# Reading the interface between a minibinder and ComK

The target is the ComK protein of Aneurinibacillus, and the binder is a 67-residue miniprotein. All structures and effects described here come from a predictive model and may not reflect real binding.

Target sequence: MTELLPKTKAVEMFMLYGHLFHPGQLQGRGEITVLYIGPEEYYTECTVTQFCKRLIRECHIDEELVRRFARETLGQRKHVPLILQRDFVLIPFGYPGFSNPYHRTVYACHSSVETYTVNSEDSLCTLVLRDRHTFELACSRRQLMRQLRNAEHVRNRYITRSRPPLN

Starting binder sequence: MVIRVDVDDDSATFYFEDGETVKLDLKEKTKRISDVESITIKDRGDHYRFVIRYKDGSPYLQVVPKN

The two are predicted to dock like this:
Amino acid sequence: MTELLPKTKAVEMFMLYGHLFHPGQLQGRGEITVLYIGPEEYYTECTVTQFCKRLIRECHIDEELVRRFARETLGQRKHVPLILQRDFVLIPFGYPGFSNPYHRTVYACHSSVETYTVNSEDSLCTLVLRDRHTFELACSRRQLMRQLRNAEHVRNRYITRSRPPLN
Amino acid sequence: MVIRVDVDDDSATFYFEDGETVKLDLKEKTKRISDVESITIKDRGDHYRFVIRYKDGSPYLQVVPKN
Repeated sequence: MTELLPKTKAVEMFMLYGHLFHPGQLQGRGEITVLYIGPEEYYTECTVTQFCKRLIRECHIDEELVRRFARETLGQRKHVPLILQRDFVLIPFGYPGFSNPYHRTVYACHSSVETYTVNSEDSLCTLVLRDRHTFELACSRRQLMRQLRNAEHVRNRYITRSRPPLN
Repeated sequence: MVIRVDVDDDSATFYFEDGETVKLDLKEKTKRISDVESITIKDRGDHYRFVIRYKDGSPYLQVVPKN
């Protein structure tokens, strides 16, 4: 299966062109992370929590400090966006179909979100992402807007406290 | 195209026009086949991608290799 990547390769490619990752299952093998990278979809054999930890490690930052920064910025303790680099913010959303608590989150890159739509019942939002990807979230417009706003707030505080780029 | 679906307590078997069959395991601790609202199937050449949507809105994606 050419779409099944080694974890190290998946991290390298996601760092460059990643848009979103979410839980999945590979029949006969176990839990996988589904990855939207560039215009394609790939898989890697780990939970979304494990994949998220690998991304944080690749950015050479401490996971607890990343989470603390978001919590202090927003004054909230749960479902906080994670800023890994200036333009690399991971927005968490619920993915409640799996029993494994480490496999129940979708992470979308803030910079990859172009727009969204909401169904007539205000129970399903569709993210429209770069490279023509779409992803359905079981949430209301209010829930989606709060997460997008939280991500923007965390990014703005990060930039305000960061050394300006040279050009 | 799917022409027949056989279901039991915790799985569904899909029969395709070309004679291919695919068995999908739907068992989770808190989910039953009666809780399924829809299933979307995408053929990727060497595997199928099933997106299961439960009635409570919960999604579940399963990748099924072809034989």

The binder lays its strand 6 along a target strand, with binder L61 and V63 making backbone hydrogen bonds to target Q25 and Q27. The V63 side chain rests against target M1, L26, I32 and Y43, while binder S58, P59 and Y60 meet the target loop spanning Y95 to F98. Nearby, binder R44, R49 and R53 form salt bridges with target glutamates, and binder H47 hydrogen-bonds to target Y43.

Each variant is built on the current lead, the best design so far, and compared with it. Mutations always refer to the binder.

## 1. R53Y/P59E

The predicted effect of R53Y/P59E is a large decline in affinity. The model cannot place this variant reliably, so we can reason only from the old contacts. Tyrosine cannot keep the salt bridge from binder R53 to target E136, and glutamate puts a charge where proline lay against target Y95 and P96. Either could be costly, and the starting design remains the lead.

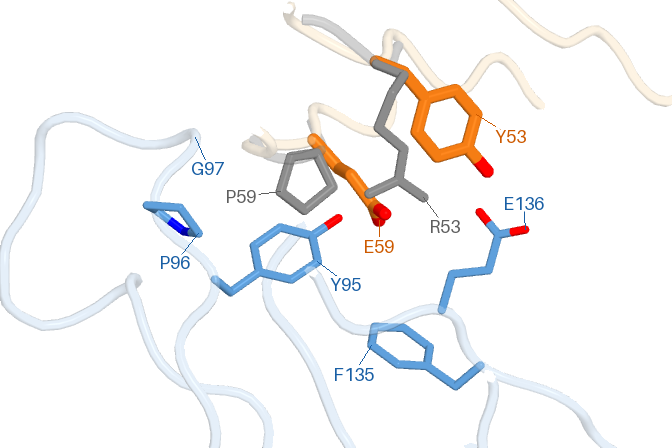
P59E and R53Y laid onto the earlier pose near target Y95, P96 and E136, with old side chains gray, new ones orange and target residues blue. Each close-up shows one of several predicted models, with close polar atoms joined by dashes; some don't hold up in repeat predictions, and the text doesn't count them.

## 2. E28L/Y60H

With E28L/Y60H, the binder is predicted to hold the target about as tightly as before. Histidine rests on target F98 as tyrosine did, and loop position 28 only grazes the target with either side chain. One ring seems able to stand in for another here, but the lead does not change.

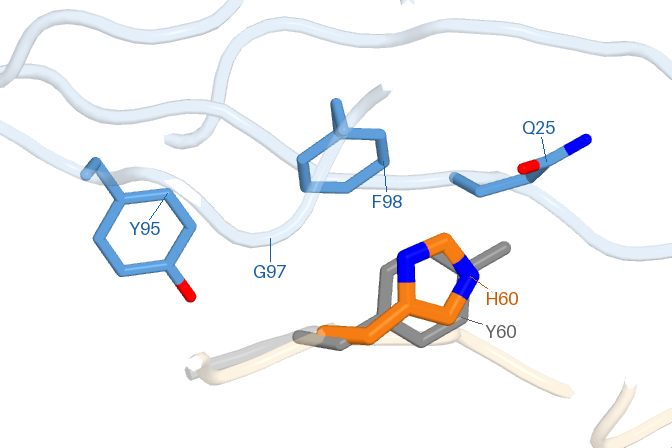
Y60H with target Q25, Y95 and F98.

## 3. H47F/V63M

The H47F/V63M variant is modelled to engage the target less strongly than the current lead. Phenylalanine stays against target Y43 but cannot hydrogen-bond to it as histidine did. Methionine keeps the backbone pairing but loses contact with target M1 and I32, suggesting that a flexible, unbranched chain fits this patch less well. Neither mutation is kept.

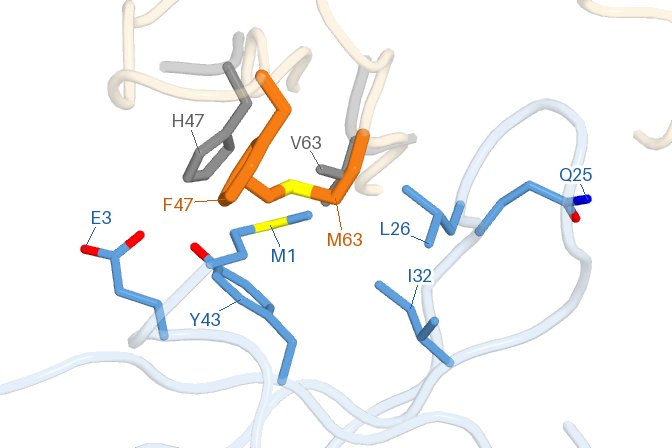
V63M and H47F among target M1, L26, I32 and Y43.

## 4. R44S/P59L

R44S/P59L is expected to lose much of its affinity, and no reliable bound arrangement emerges. Serine cannot replace the salt bridge from binder R44 to target E3. Leucine is nonpolar like proline but reaches farther, and may sit awkwardly against the target loop. We cannot separate these effects, and both mutations are dropped.

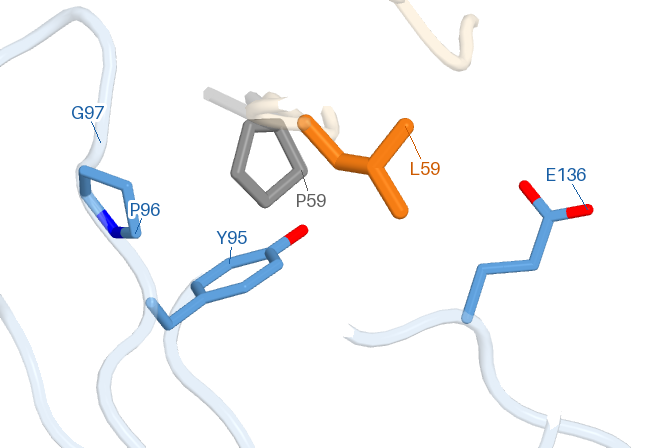
P59L beside target Y95, P96 and G97.

## 5. L61V/V63I

Once L61V/V63I is introduced, the binder is predicted to bind more tightly. Valine still touches target H22, though no longer G24, and isoleucine keeps all of the old valine's partners. Both are beta-branched, a shape that favors strands, and isoleucine's extra carbon may fill the patch at target L26, I32 and Y43 better. This variant becomes the current lead, in which binder D25 also contacts target Q27.

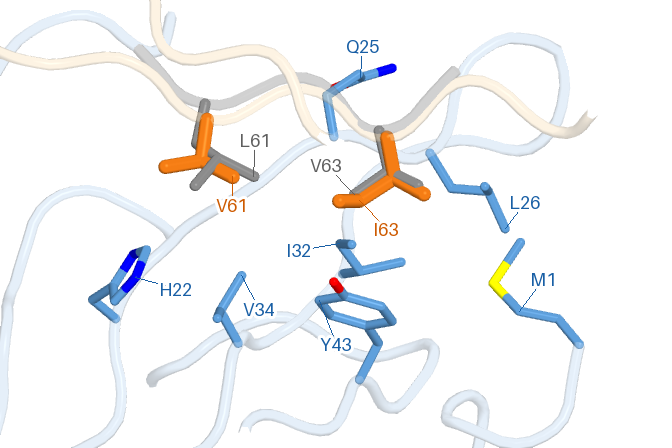
V63I and L61V against target H22, L26, I32 and Y43.

## 6. D25L/G57W/P65F

For D25L/G57W/P65F, the model predicts a decline in affinity. Tryptophan reaches target P96, and phenylalanine keeps proline's contacts with target M1 and L26. Leucine at 25, however, abandons target Q27, and binder Q62 also loses its hydrogen bond there. The added bulk apparently does not make up for these losses, and the lead stands.

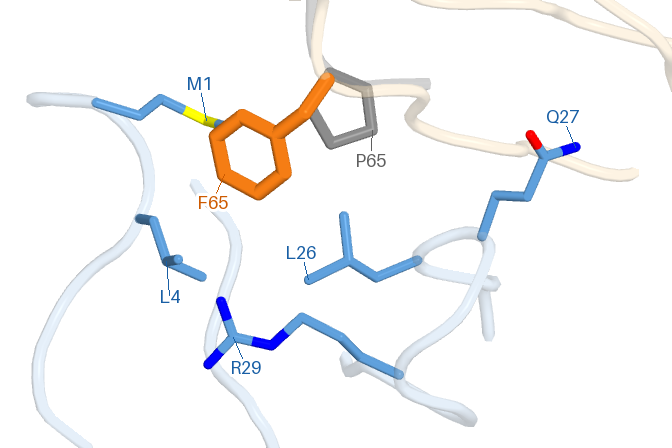
P65F near target M1, L26 and Q27.

## 7. P59G/V61A

With P59G/V61A, predicted binding is far weaker, and the model settles on no convincing complex. Both mutations strip side-chain material from strand 6, where proline touched target Y95 and valine touched target H22. Glycine also frees the backbone, which may make the strand costlier to hold in place. We keep the current lead.

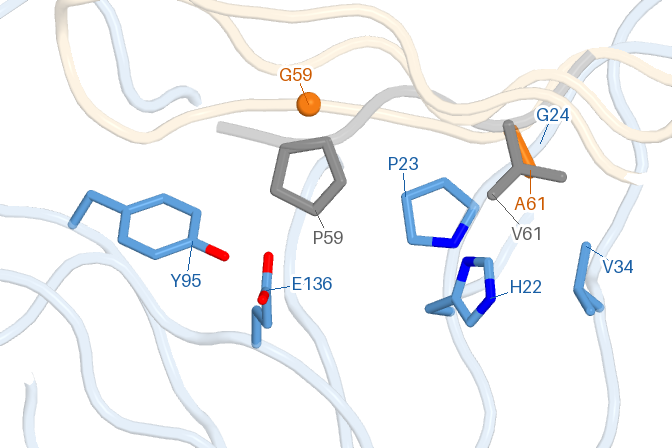
V61A and P59G near target H22, G24 and Y95.

## 8. V61A/Q62E

The V61A/Q62E variant is computed to engage the target far less strongly. Alanine keeps the backbone bond to target Q25 but no longer reaches H22. Glutamate preserves glutamine's contacts with target Q25 and Q27, although it adds a charge. This second poor result with V61A suggests that position 61 needs more than a methyl group, though the mutation is never tested alone. The variant is discarded.

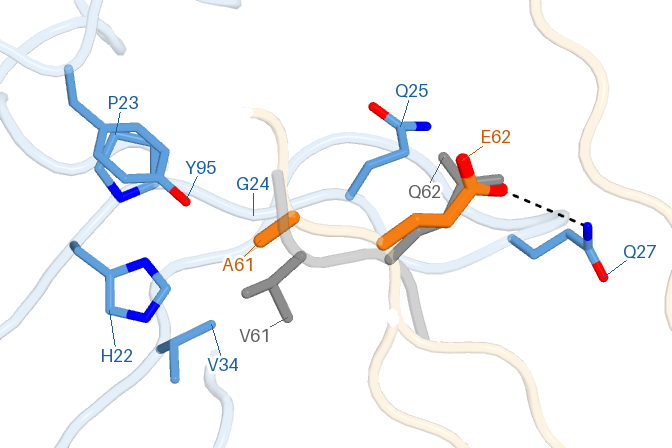
V61A and Q62E with target H22, Q25 and Q27.

## 9. S58A/P59V

S58A/P59V is expected to gain affinity. Alanine, like serine, merely brushes the target loop, while valine shifts the contact at position 59 from target Y95 to P96. Unlike proline, valine has a backbone NH available for hydrogen bonding, and its compact, branched shape may suit the strand better than glutamate, leucine or glycine. Both mutations enter the current lead.

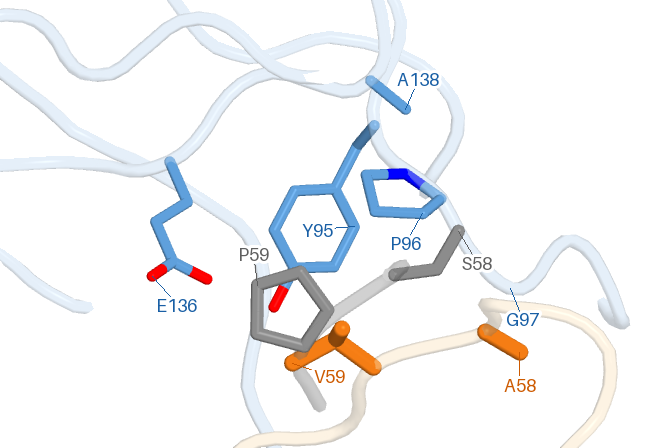
P59V and S58A beside target Y95, P96 and G97.

## 10. K27Q/E28R/H47F

Once K27Q/E28R/H47F is in place, modelled binding is much looser. Neither new loop residue makes a lasting target contact. Phenylalanine keeps histidine's packing on target M1, E3 and Y43 but again forfeits the hydrogen bond to Y43, and binder D25 lets go of target Q27. These polar losses may contribute to the drop. The lead is unchanged.

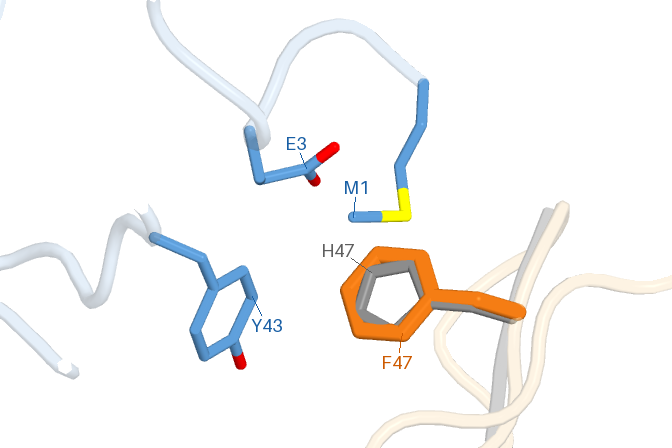
H47F among target M1, E3 and Y43.

## 11. E28T/D46L

The prediction for E28T/D46L is a steep decline in affinity, without a dependable bound structure. Binder E28 only skims target S99, whereas binder D46 hydrogen-bonds to the backbone of target M1 and T2. Leucine would remove a possible repulsion with target E3, but its side chain cannot make those bonds, which may matter more. Neither mutation is carried forward.

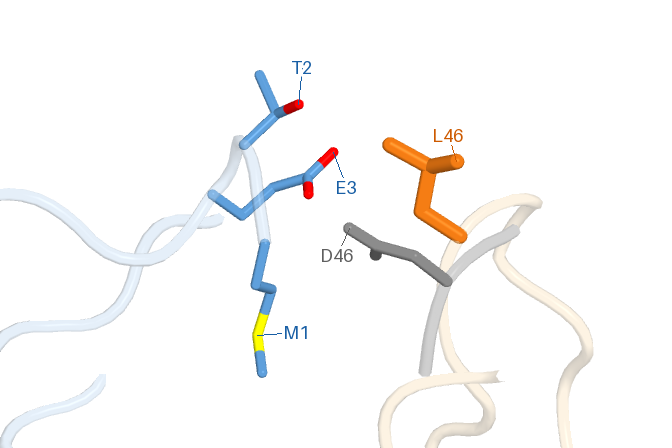
D46L laid onto the earlier pose beside target M1, T2 and E3.

## 12. D25A/Y60F

With D25A/Y60F, the binder is predicted to hold the target far less tightly. Phenylalanine finds a contact with target Q25, but alanine loses both the packing and the hydrogen bond at target Q27. Binder Q62 loses its bond to that residue too. The same losses accompanied D25L, hinting that aspartate helps organize this polar cluster. We retain the lead.

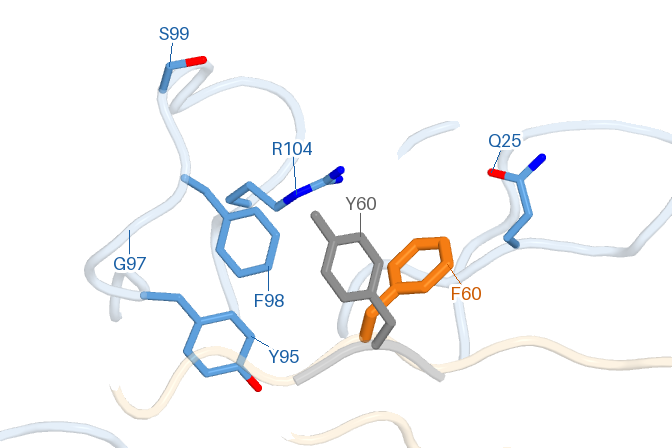
Y60F near target Q25, Y95 and F98.

## 13. R49M/R53Y

In the model, the R49M/R53Y variant engages the target less strongly. Methionine trades the salt bridge with target E41 for packing on Y43, and tyrosine replaces the salt bridge with target E136 by a hydrogen bond. Neutral side chains probably complement this acidic surface less well than arginines, and the lead keeps both charges.

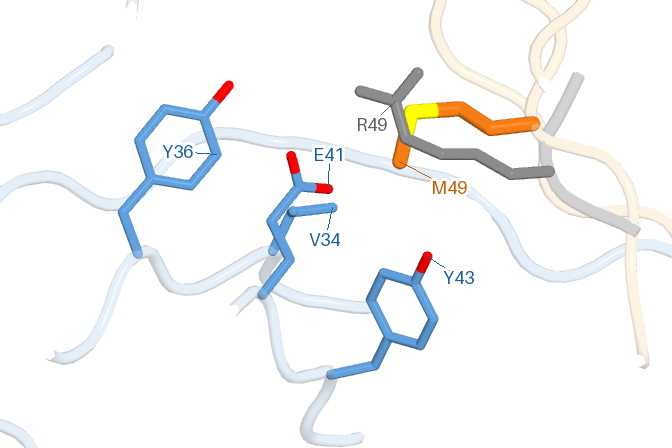
R49M with target Y36, E41 and Y43.

## 14. K23M/R44E/Q62M

K23M/R44E/Q62M is expected to lose a great deal of affinity. In the current lead, binder R44 forms salt bridges with target E3 and E41 and hydrogen-bonds to Y43. Glutamate gives these up and sets a negative charge near target E41, a likely source of repulsion. Positions 23 and 62 also lose their hydrogen bonds to target Q27, so the charge reversal need not be the whole story. All three are dropped.

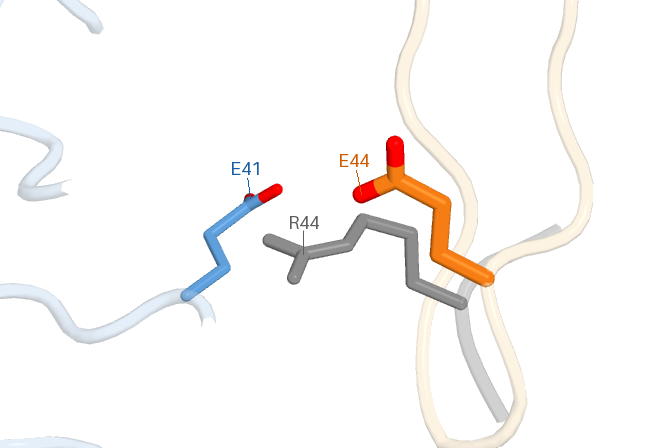
R44E beside target E41, with the old binder laid onto the new pose.

## 15. A58I/I63V

Once A58I/I63V is made, computed binding is much looser. Isoleucine at 58 gains contacts with target Y95 and F98, and valine at 63 keeps the same partners, so the local contacts do not explain the drop. Valine may fill its patch less completely, and binder D25 and Q62 again lose their bonds to target Q27. The lead stays.

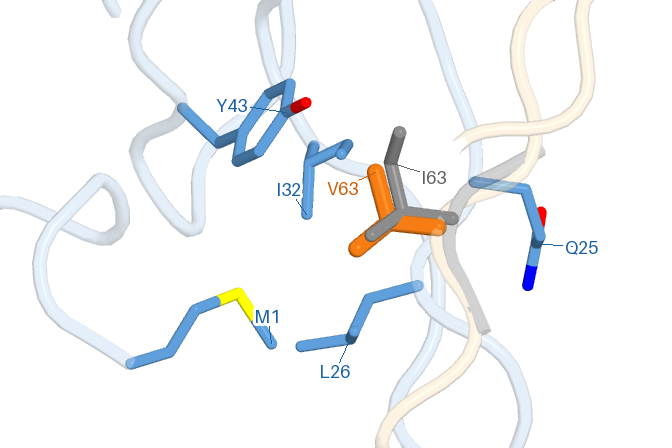
I63V against target M1, L26, I32 and Y43.

## 16. K29Q/K31R/Y60Q

The predicted effect of K29Q/K31R/Y60Q is an improvement in affinity. Where lysine made no lasting contact, binder Q29 hydrogen-bonds to target Q25 and packs against Q25 and F98. Binder Q60 also rests on target F98, while binder R31 stays out of contact. Binder E28 now hydrogen-bonds to target Q25 and the G28 backbone. Recruiting this binder loop plausibly explains the gain, and all three mutations join the current lead.

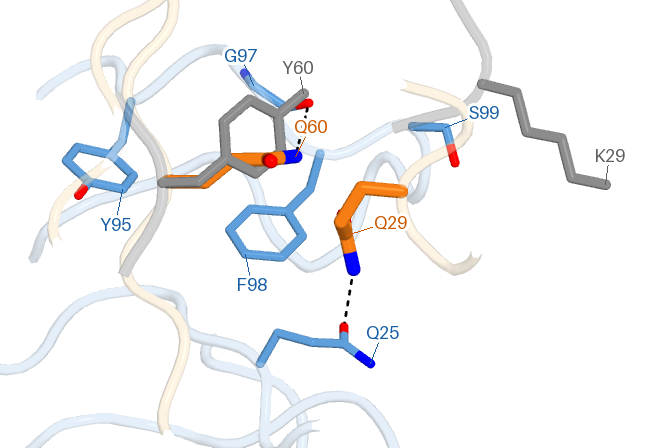
Y60Q and K29Q around target Q25 and F98.

## 17. L24F/D25E

With L24F/D25E, the binder is predicted to bind less tightly. Little changes locally: position 24 still grazes target Q27, and glutamate keeps aspartate's contacts with it. However, binder E28 and Q29 lose their hydrogen bonds to the target. Larger side chains on strand 3 may displace the loop that follows, and neither is kept.

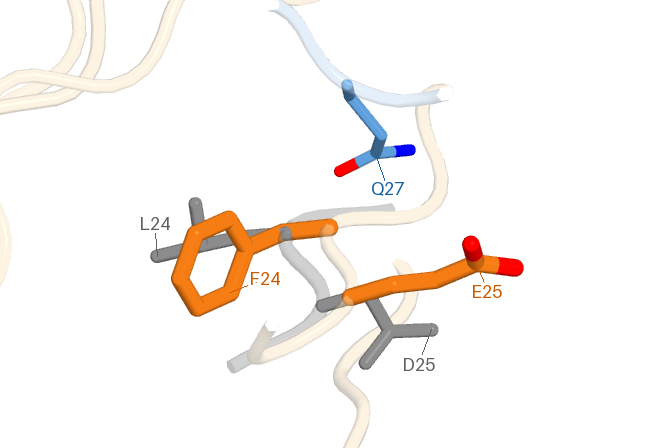
D25E and L24F beside target Q27.

## 18. Q60R/Q62L/V64S

The Q60R/Q62L/V64S variant is modelled to engage the target less strongly. Arginine adds a contact with target G97, and leucine reaches target F98. But leucine cannot make glutamine's hydrogen bond to target Q27, serine scarcely reaches that residue, and binder D25 releases it as well. Weakening this cluster seems to outweigh the new packing, so the lead stands.

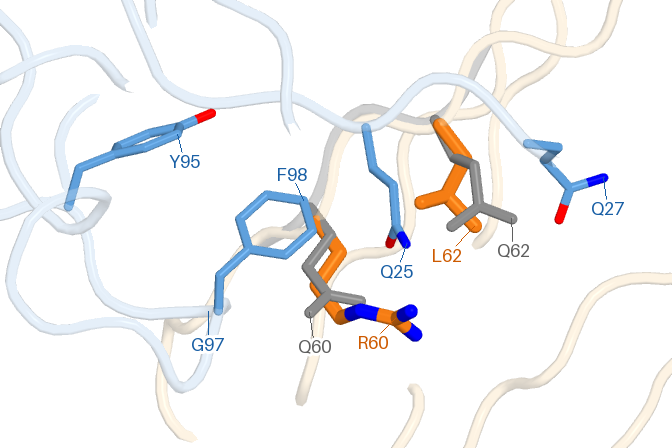
Q60R and Q62L with target Q25, Q27, G97 and F98.

## What this target wants from a binder

The best design is variant 16, which carries K29Q/K31R/S58A/P59V/Y60Q/L61V/V63I. Its predicted binding is far better than that of the starting design, and the model is confident of its interface.

Final binder sequence: MVIRVDVDDDSATFYFEDGETVKLDLKEQTRRISDVESITIKDRGDHYRFVIRYKDGAVQVQIVPKN

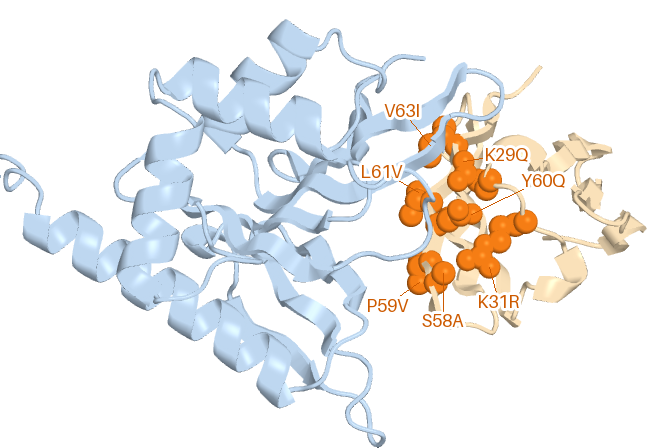
The final complex, with the target pale blue, the binder pale orange and side chains that differ from the start as orange spheres.

Because mutations always come in groups, preferences at single positions remain inferences. The predictions favor a binder strand that pairs with the target backbone at Q25, Q27 and P96 and carries beta-branched side chains: valine at 59, valine at 61 against target H22, and isoleucine at 63 against target M1, L26 and Y43. They disfavor glycine, glutamate or leucine at 59, alanine at 61 and methionine at 63.

Around target Q25 and Q27, the predictions favor hydrogen-bonding side chains, namely binder D25, E28, Q29 and Q62, with binder Q29 and Q60 also covering target F98. Opposite target E3, E41 and E136, they favor arginines at binder 44, 49 and 53, supported by binder H47 at target Y43 and binder D46 at the target's N-terminus.

The main things to avoid are removing or reversing those positive charges, replacing hydrogen-bonding side chains with nonpolar ones, and adding bulk that gains a local contact while the bonds to target Q25 and Q27 are lost.